# Side-chain swaps in a nanobody designed against a CheY-like chemotaxis protein

The target is a CheY-like chemotaxis protein from Alphaproteobacteria.

Target sequence: MLQTTRNLILVEDEPLLAMMLGQTVQELGWIIDGTAYTEAGAYDLLSKCHPKLALLDLHLGATTSLAIASACRDRHIPVVFMTGYTARDIPPQCGDAPIVSKPFSSDELERAIARATENSAT

Starting nanobody, numbered sequentially along the chain: QVQLQESGGGLVEAGGSLRLSCLGSGLTTPFAIMGWFRQAPGKEREFVASINLDGSSINYADSVKGRFTISRDNAKNTVYLQMSSLKPEDTAVYYCAGLTPTYRLVWGQGTQVTVSS

A model of the two together, with the target as the first chain:
Amino acid sequence: MLQTTRNLILVEDEPLLAMMLGQTVQELGWIIDGTAYTEAGAYDLLSKCHPKLALLDLHLGATTSLAIASACRDRHIPVVFMTGYTARDIPPQCGDAPIVSKPFSSDELERAIARATENSAT
Amino acid sequence: QVQLQESGGGLVEAGGSLRLSCLGSGLTTPFAIMGWFRQAPGKEREFVASINLDGSSINYADSVKGRFTISRDNAKNTVYLQMSSLKPEDTAVYYCAGLTPTYRLVWGQGTQVTVSS
Repeated sequence: MLQTTRNLILVEDEPLLAMMLGQTVQELGWIIDGTAYTEAGAYDLLSKCHPKLALLDLHLGATTSLAIASACRDRHIPVVFMTGYTARDIPPQCGDAPIVSKPFSSDELERAIARATENSAT
Repeated sequence: QVQLQESGGGLVEAGGSLRLSCLGSGLTTPFAIMGWFRQAPGKEREFVASINLDGSSINYADSVKGRFTISRDNAKNTVYLQMSSLKPEDTAVYYCAGLTPTYRLVWGQGTQVTVSS
């Protein structure tokens, strides 16, 4: 049976933040296919899963998630970026993906997710 | 100013027990999640345990399950880590962390735990 599932991957290098984000998106009705804390882990998730959404922290320690976002875009997976207050400039590689700036509310995250997924129906 | 301050670290023999405390200050609302992390010399900081506001969601790293217990006292804005059956591998600086309802992560300064063999 094919069912439209709301499944996502989460890429966030801070484990406590990843846990809280995970709880929030589950309360919004999402199923988490996996959580990655590194760029390499995120590529591994994309090789094993077919998510309908990717939540990406823009900065993953010393690297960014921009390459992961490009891989998501190539697979037609909508992206929402999360950025810290120290990453004020938005790289053009983010494109038109919604961005939430930390600190943000659960309502802000929900609205960003809605915007990212509203045009993904086929 | 939101701050976290750990206490209770020290030197303990293998097989012993230790209780860490972490006091939050400067809050107008409680942390949504509080947790403990640790960093051993030459290693990356790793997750140890977390607890949500009402204690309904508690998580442990596999390496500490059954030996460590996290709890919190919301009236005191304090989170605790009861450590038992300590091993030399548990030697690390232990950090308290709190996540506000607005997804702001606050770290403590850390407390040293040393487990001698």

All structures and binding effects described here are predicted by computation, and none is measured experimentally.

## Step 1. S57Y and L105N

Together, S57Y in CDR2 and L105N in CDR3 are computed to be favorable, and the variant becomes the working design. Where serine only grazes target Q23, Y57 lies against Q23 and E27 and hydrogen-bonds to E27. N105 gives up leucine's contact with target L16 but hydrogen-bonds to E14. Binder Y103 also shifts, trading its bond to target T24 for one to the backbone of F104, so the gain has no single clear source.

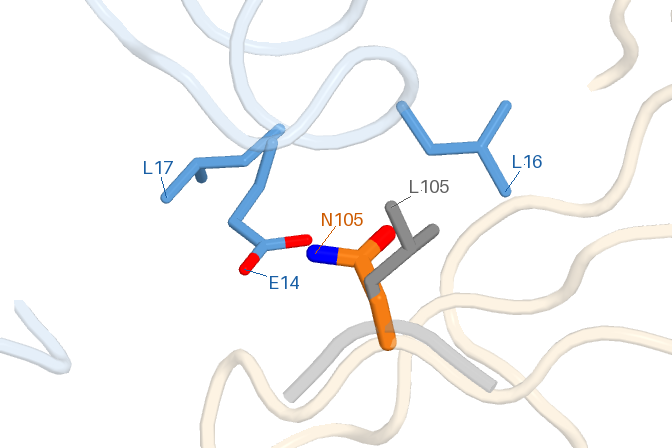
L105N near target E14, L16 and L17, with the old binder laid onto the new pose (old side chain gray, new one orange, target residues blue). Only one of the repeated predictions is pictured each time, with dashes for its possible hydrogen bonds; only those that persist from model to model count as bonds in the text.

## Step 2. L99W

With L99W in CDR3, predicted binding is far weaker, and the swap is dropped. Leucine sits against target L16, L17 and M20, whereas the tryptophan variant cannot be placed reliably. Both side chains are hydrophobic, so the likely problem is that a large, rigid indole does not fit this patch.

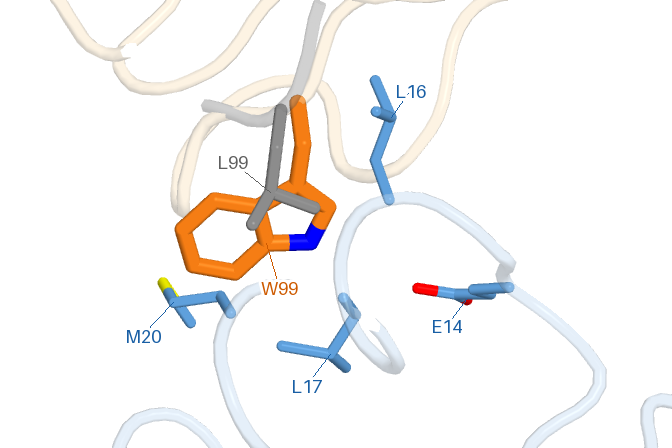
L99W with target E14, L16, L17 and M20.

## Step 3. I33T

The CDR1 swap I33T ranks far worse and is not kept. Isoleucine touches target L16 and M20; with threonine, no dependable complex emerges. Threonine retains the β-branch but is smaller and carries a hydroxyl, which suggests that this site needs nonpolar bulk.

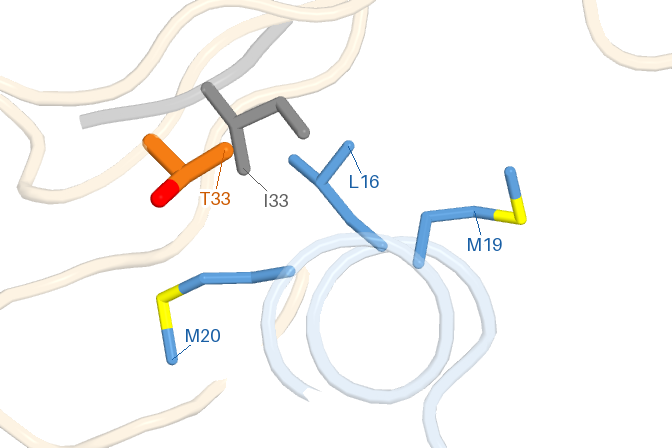
I33T with target L16, M19 and M20.

## Step 4. Y57F and Y103A

A variant carrying Y57F and Y103A is predicted to bind far more weakly, leaving the working design unchanged. Its binding geometry is uncertain. Phenylalanine lacks the hydroxyl for a bond to target E27, while alanine removes a ring that touches target L17, M20 and K102 through F104. The ring is plausibly the greater loss, but the swaps are not separated.

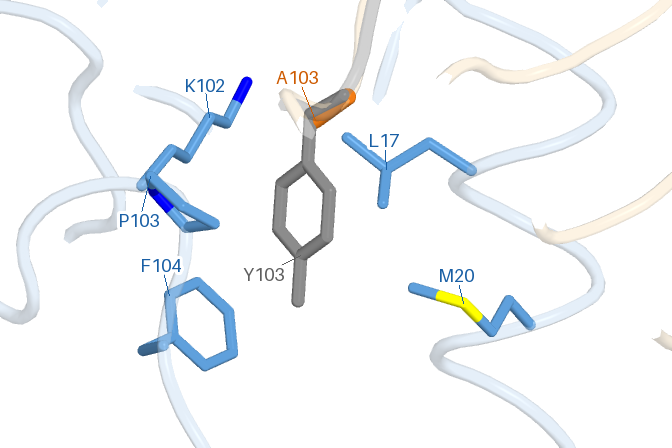
Y103A near target L17, M20, P103 and F104, with the variant laid onto the earlier pose.

## Step 5. L99I and N105L

Combining L99I with N105L gives stronger predicted binding, and both are carried forward. I99 meets the same target residues as leucine: L16, L17 and M20. The restored L105 still touches target E14, without a hydrogen bond. Elsewhere, binder A32 gains target M20, and binder I33 and Y57 gain M19, although some other contacts lapse. Isoleucine's branching may seat the nanobody better, but neither swap is tested alone.

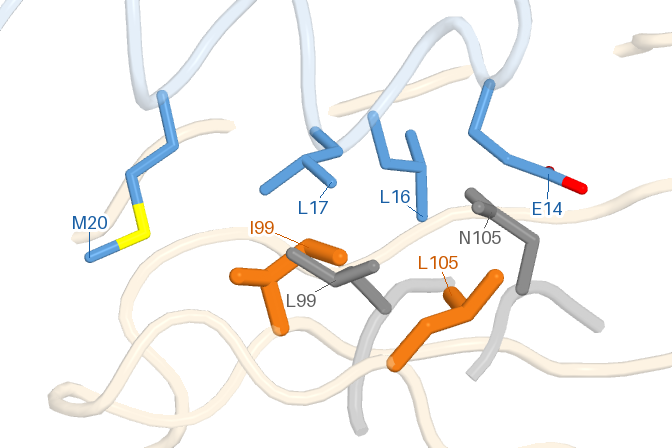
L99I and N105L with target E14, L16, L17 and M20.

## Step 6. I33L and I99L

The pair I33L and I99L is computed to be unfavorable, so both isoleucines stay. L33 loses target M19 and L99 loses target L16, though binder F47 and L105 respectively pick those residues up. Because leucine and isoleucine are isomers, the result points to shape as the deciding property at one or both positions.

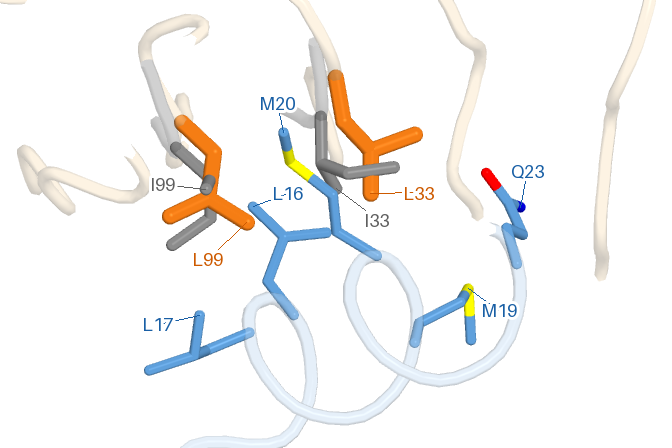
I33L and I99L with target L16, L17, M19 and M20.

## Step 7. I33L and Y103H

Pairing I33L with Y103H ranks far worse, and neither is retained. Here L33 keeps all of isoleucine's target partners. H103 still hydrogen-bonds to target T24 and adds a bond to the F104 backbone, but loses tyrosine's contact with M20 and bond to S106. The smaller, more polar ring probably covers this hydrophobic site less well, although L33 may share the cost.

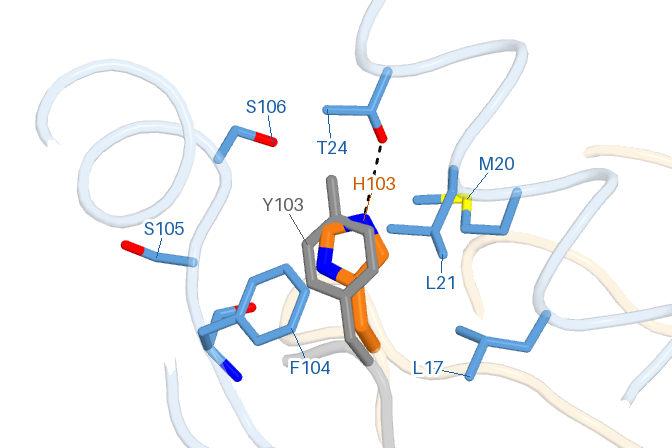
Y103H with target L17, M20, L21, T24, F104 and S106.

## Step 8. M34I and Y103R

Predicted binding is much weaker with M34I in CDR1 and Y103R, so the working design stands. The variant finds no convincing position on the target. Binder M34 only brushes target L16, whereas arginine would bring a charge among target L17, M20, L21 and F104. That mismatch is a plausible cause, though M34I could also disturb the nanobody's core.

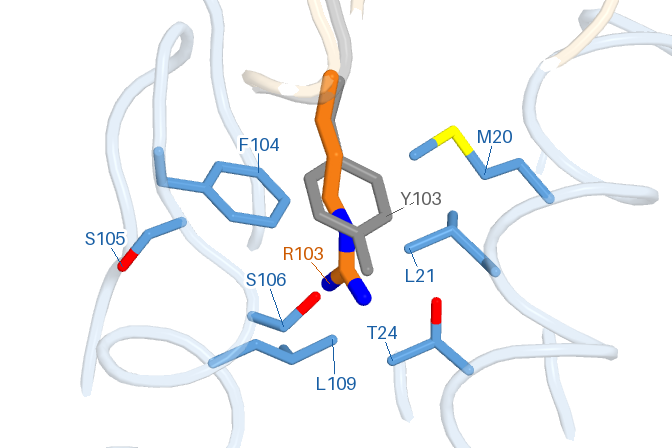
Y103R near target M20, L21, T24 and F104, with the variant laid onto the earlier pose.

## Step 9. M34Y and Y103I

M34Y with Y103I is computed to be strongly unfavorable and is discarded. No reliable complex is available to inspect. Isoleucine is hydrophobic but has neither tyrosine's flat face nor a hydroxyl for target T24 and S106. A bulky ring at binder position 34, which has little contact with the target, may add strain of its own.

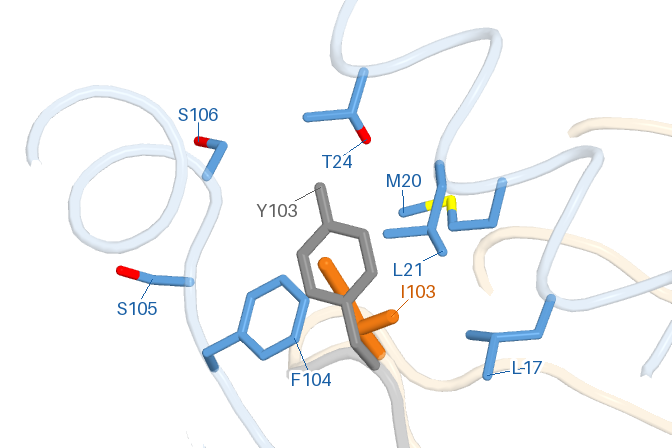
Y103I with target L17, M20, L21, T24, F104 and S106.

## Step 10. T29L and R104Q

With T29L in CDR1 and R104Q in CDR3, the nanobody is predicted to bind more tightly and becomes the working design. Neither residue at position 29 makes a lasting target contact. Binder Q104, unlike arginine, settles against target P103. A shorter, neutral side chain may suit this loop, which also carries target K102, but an indirect effect of L29 remains possible.

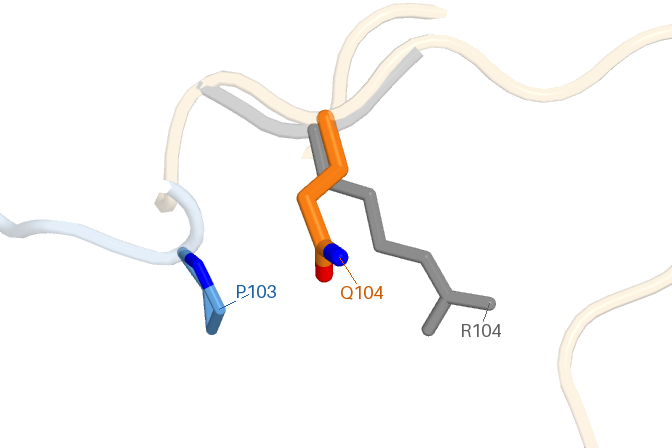
R104Q beside target P103.

## Step 11. T100S and T102P

The CDR3 swaps T100S and T102P rank far worse and are set aside. The variant's placement is unresolved. Binder T100 has only marginal contact with target M20, but binder T102 rests on target P103 and F104 and forms a backbone-to-backbone hydrogen bond with F104. Proline lacks an amide hydrogen and restricts the backbone, so it may disrupt this pairing.

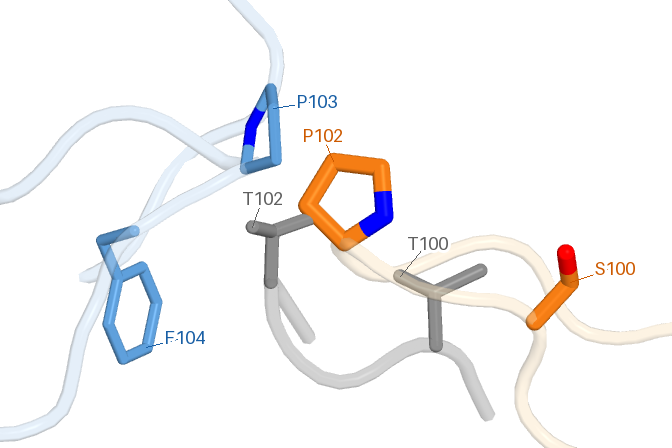
T102P and T100S with target P103 and F104.

## Step 12. T102V

T102V alone gives weaker predicted binding, and threonine stays. Valine preserves the contacts with target P103 and F104, including the backbone hydrogen bond, so these do not explain the result. The two side chains are similar in shape, suggesting that the hydroxyl helps, perhaps by supporting the loop or facing water.

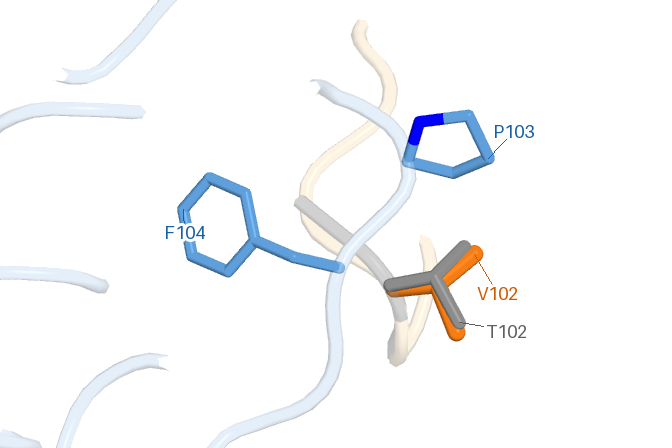
T102V with target P103 and F104.

## Step 13. G35D and Y103L

The nanobody with G35D in CDR1 and Y103L is predicted to bind far more weakly and is not kept. It cannot be docked with confidence. Aspartate introduces bulk and charge where glycine just reaches the nonpolar target L16. Leucine removes the binder's aromatic ring and the hydroxyl available to target T24 and S106. Either change could be responsible.

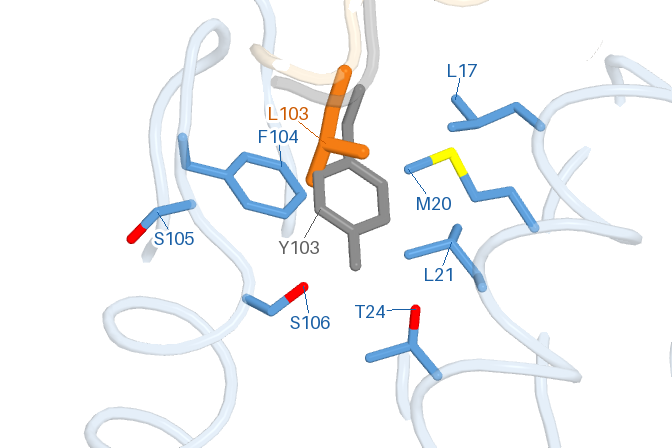
Y103L near target L17, M20, L21, T24 and F104, with the variant laid onto the earlier pose.

## Step 14. S50I and N52G

In CDR2, S50I and N52G are computed to be highly unfavorable, and the working design is retained. I50 presses on target L16 and M19, which serine hardly reaches, while G52 loses asparagine's faint contacts with M19 and Q23. Binder framework residue F37 also loses target P15. The added bulk may displace the nanobody, or glycine may loosen the loop.

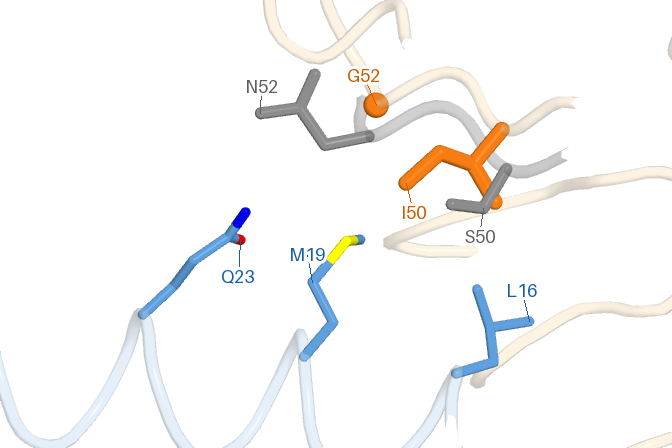
S50I and N52G with target L16, M19 and Q23.

## Step 15. Y57S

Reverting position 57 with Y57S ranks better and is carried forward. By this stage tyrosine contacts only target Q23, which serine merely skims. Binder F47 regains target M19, and binder Y103 touches target S106 without hydrogen-bonding to it. The ring at 57 is evidently dispensable in this background, and removing it may let the framework settle closer.

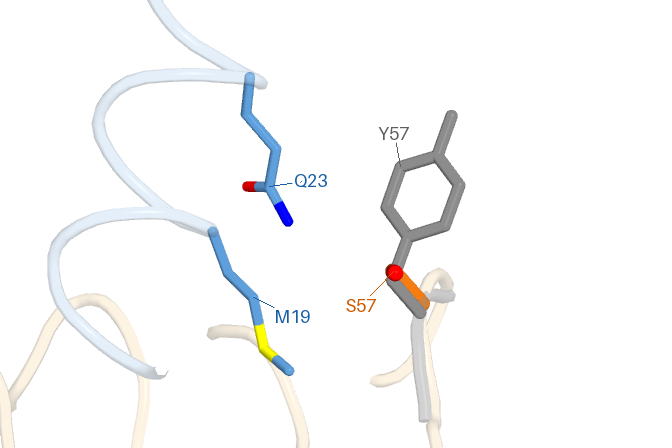
Y57S with target M19 and Q23.

## Step 16. G98W and Y103T

Predicted binding is far weaker with G98W and Y103T in CDR3, and both are dropped. No trustworthy arrangement of the complex emerges. Tryptophan may crowd target L16, which glycine only just touches, and threonine is probably too short to span the surface from target L17 to F104 that tyrosine covers.

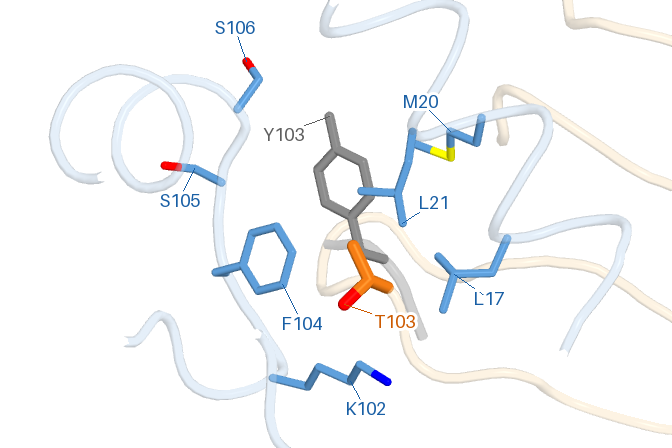
Y103T near target L17, M20, L21 and F104, with the variant laid onto the earlier pose.

## Step 17. S57L and Y103M

S57L with Y103M ranks far worse, so the working design holds. L57 makes only glancing contact with target M19 and Q23. M103 keeps most of tyrosine's partners but loses target S106 and the hydrogen bond to T24, while binder F47 shifts from target M19 to P15. A flexible nonpolar chain seems a poor substitute for the phenol, though L57 may contribute.

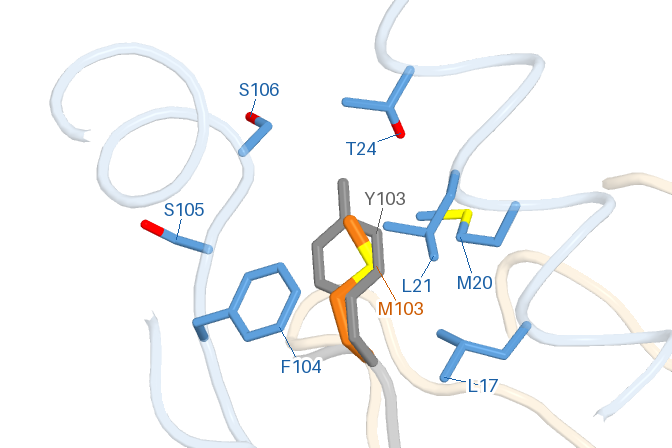
Y103M with target L17, M20, L21, T24, F104 and S106.

## Step 18. L105M

L105M is predicted to bind more weakly and is not adopted. Leucine lies against target E14, whereas methionine touches target L16 instead. The new hydrophobic contact apparently fails to offset the lost one or the greater flexibility of methionine.

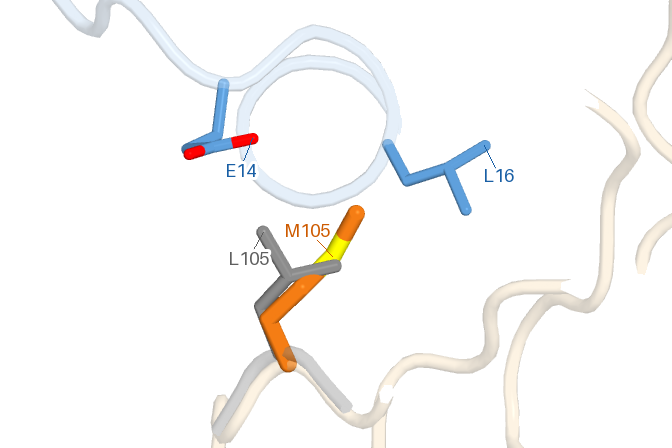
L105M with target E14 and L16.

## The final design and what the target favors

The best design is the one from step 15, which ranks far better than the start and has a confidently predicted interface. It differs from the start by T29L, L99I and R104Q.

Final sequence: QVQLQESGGGLVEAGGSLRLSCLGSGLTLPFAIMGWFRQAPGKEREFVASINLDGSSINYADSVKGRFTISRDNAKNTVYLQMSSLKPEDTAVYYCAGITPTYQLVWGQGTQVTVSS

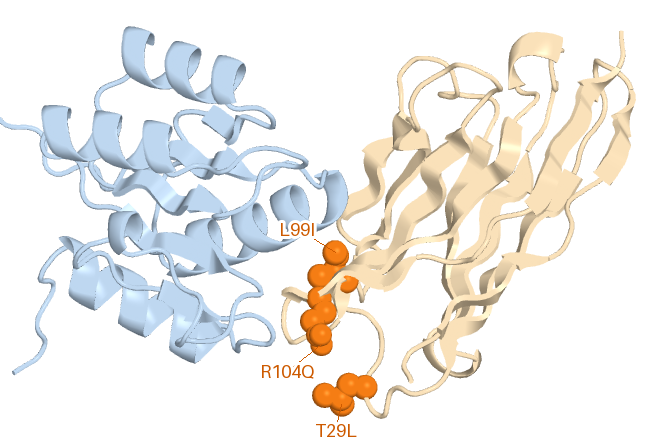
The final complex, with the target pale blue, the binder pale orange and side chains that differ from the start as orange spheres.

The predictions favor medium-sized, branched hydrophobic side chains over the target's helical patch of L16, L17, M19 and M20, best supplied by binder I33 and I99. Binder A32, F37 and F47 extend this cover, with F37 reaching target P15. Tyrosine is favored at binder position 103, where it lies against target L17, M20, L21 and F104 and hydrogen-bonds to T24. Every variant replacing it ranks far worse, although each also carries a second swap.

Along the target's P103–F104 loop, the predictions favor threonine at binder position 102, with its backbone free to hydrogen-bond, and tentatively glutamine at 104. Leucine at binder position 105 is preferred over methionine beside target E14, and a small serine suffices at 57.

The clearest swaps to avoid are tryptophan at binder position 99, threonine at 33 and valine at 102. Paired swaps also caution against proline at 102 and against added bulk or charge at 35, 50 and 98. Extra contacts alone do not ensure stronger predicted binding; a close fit to the hydrophobic patch appears to matter more.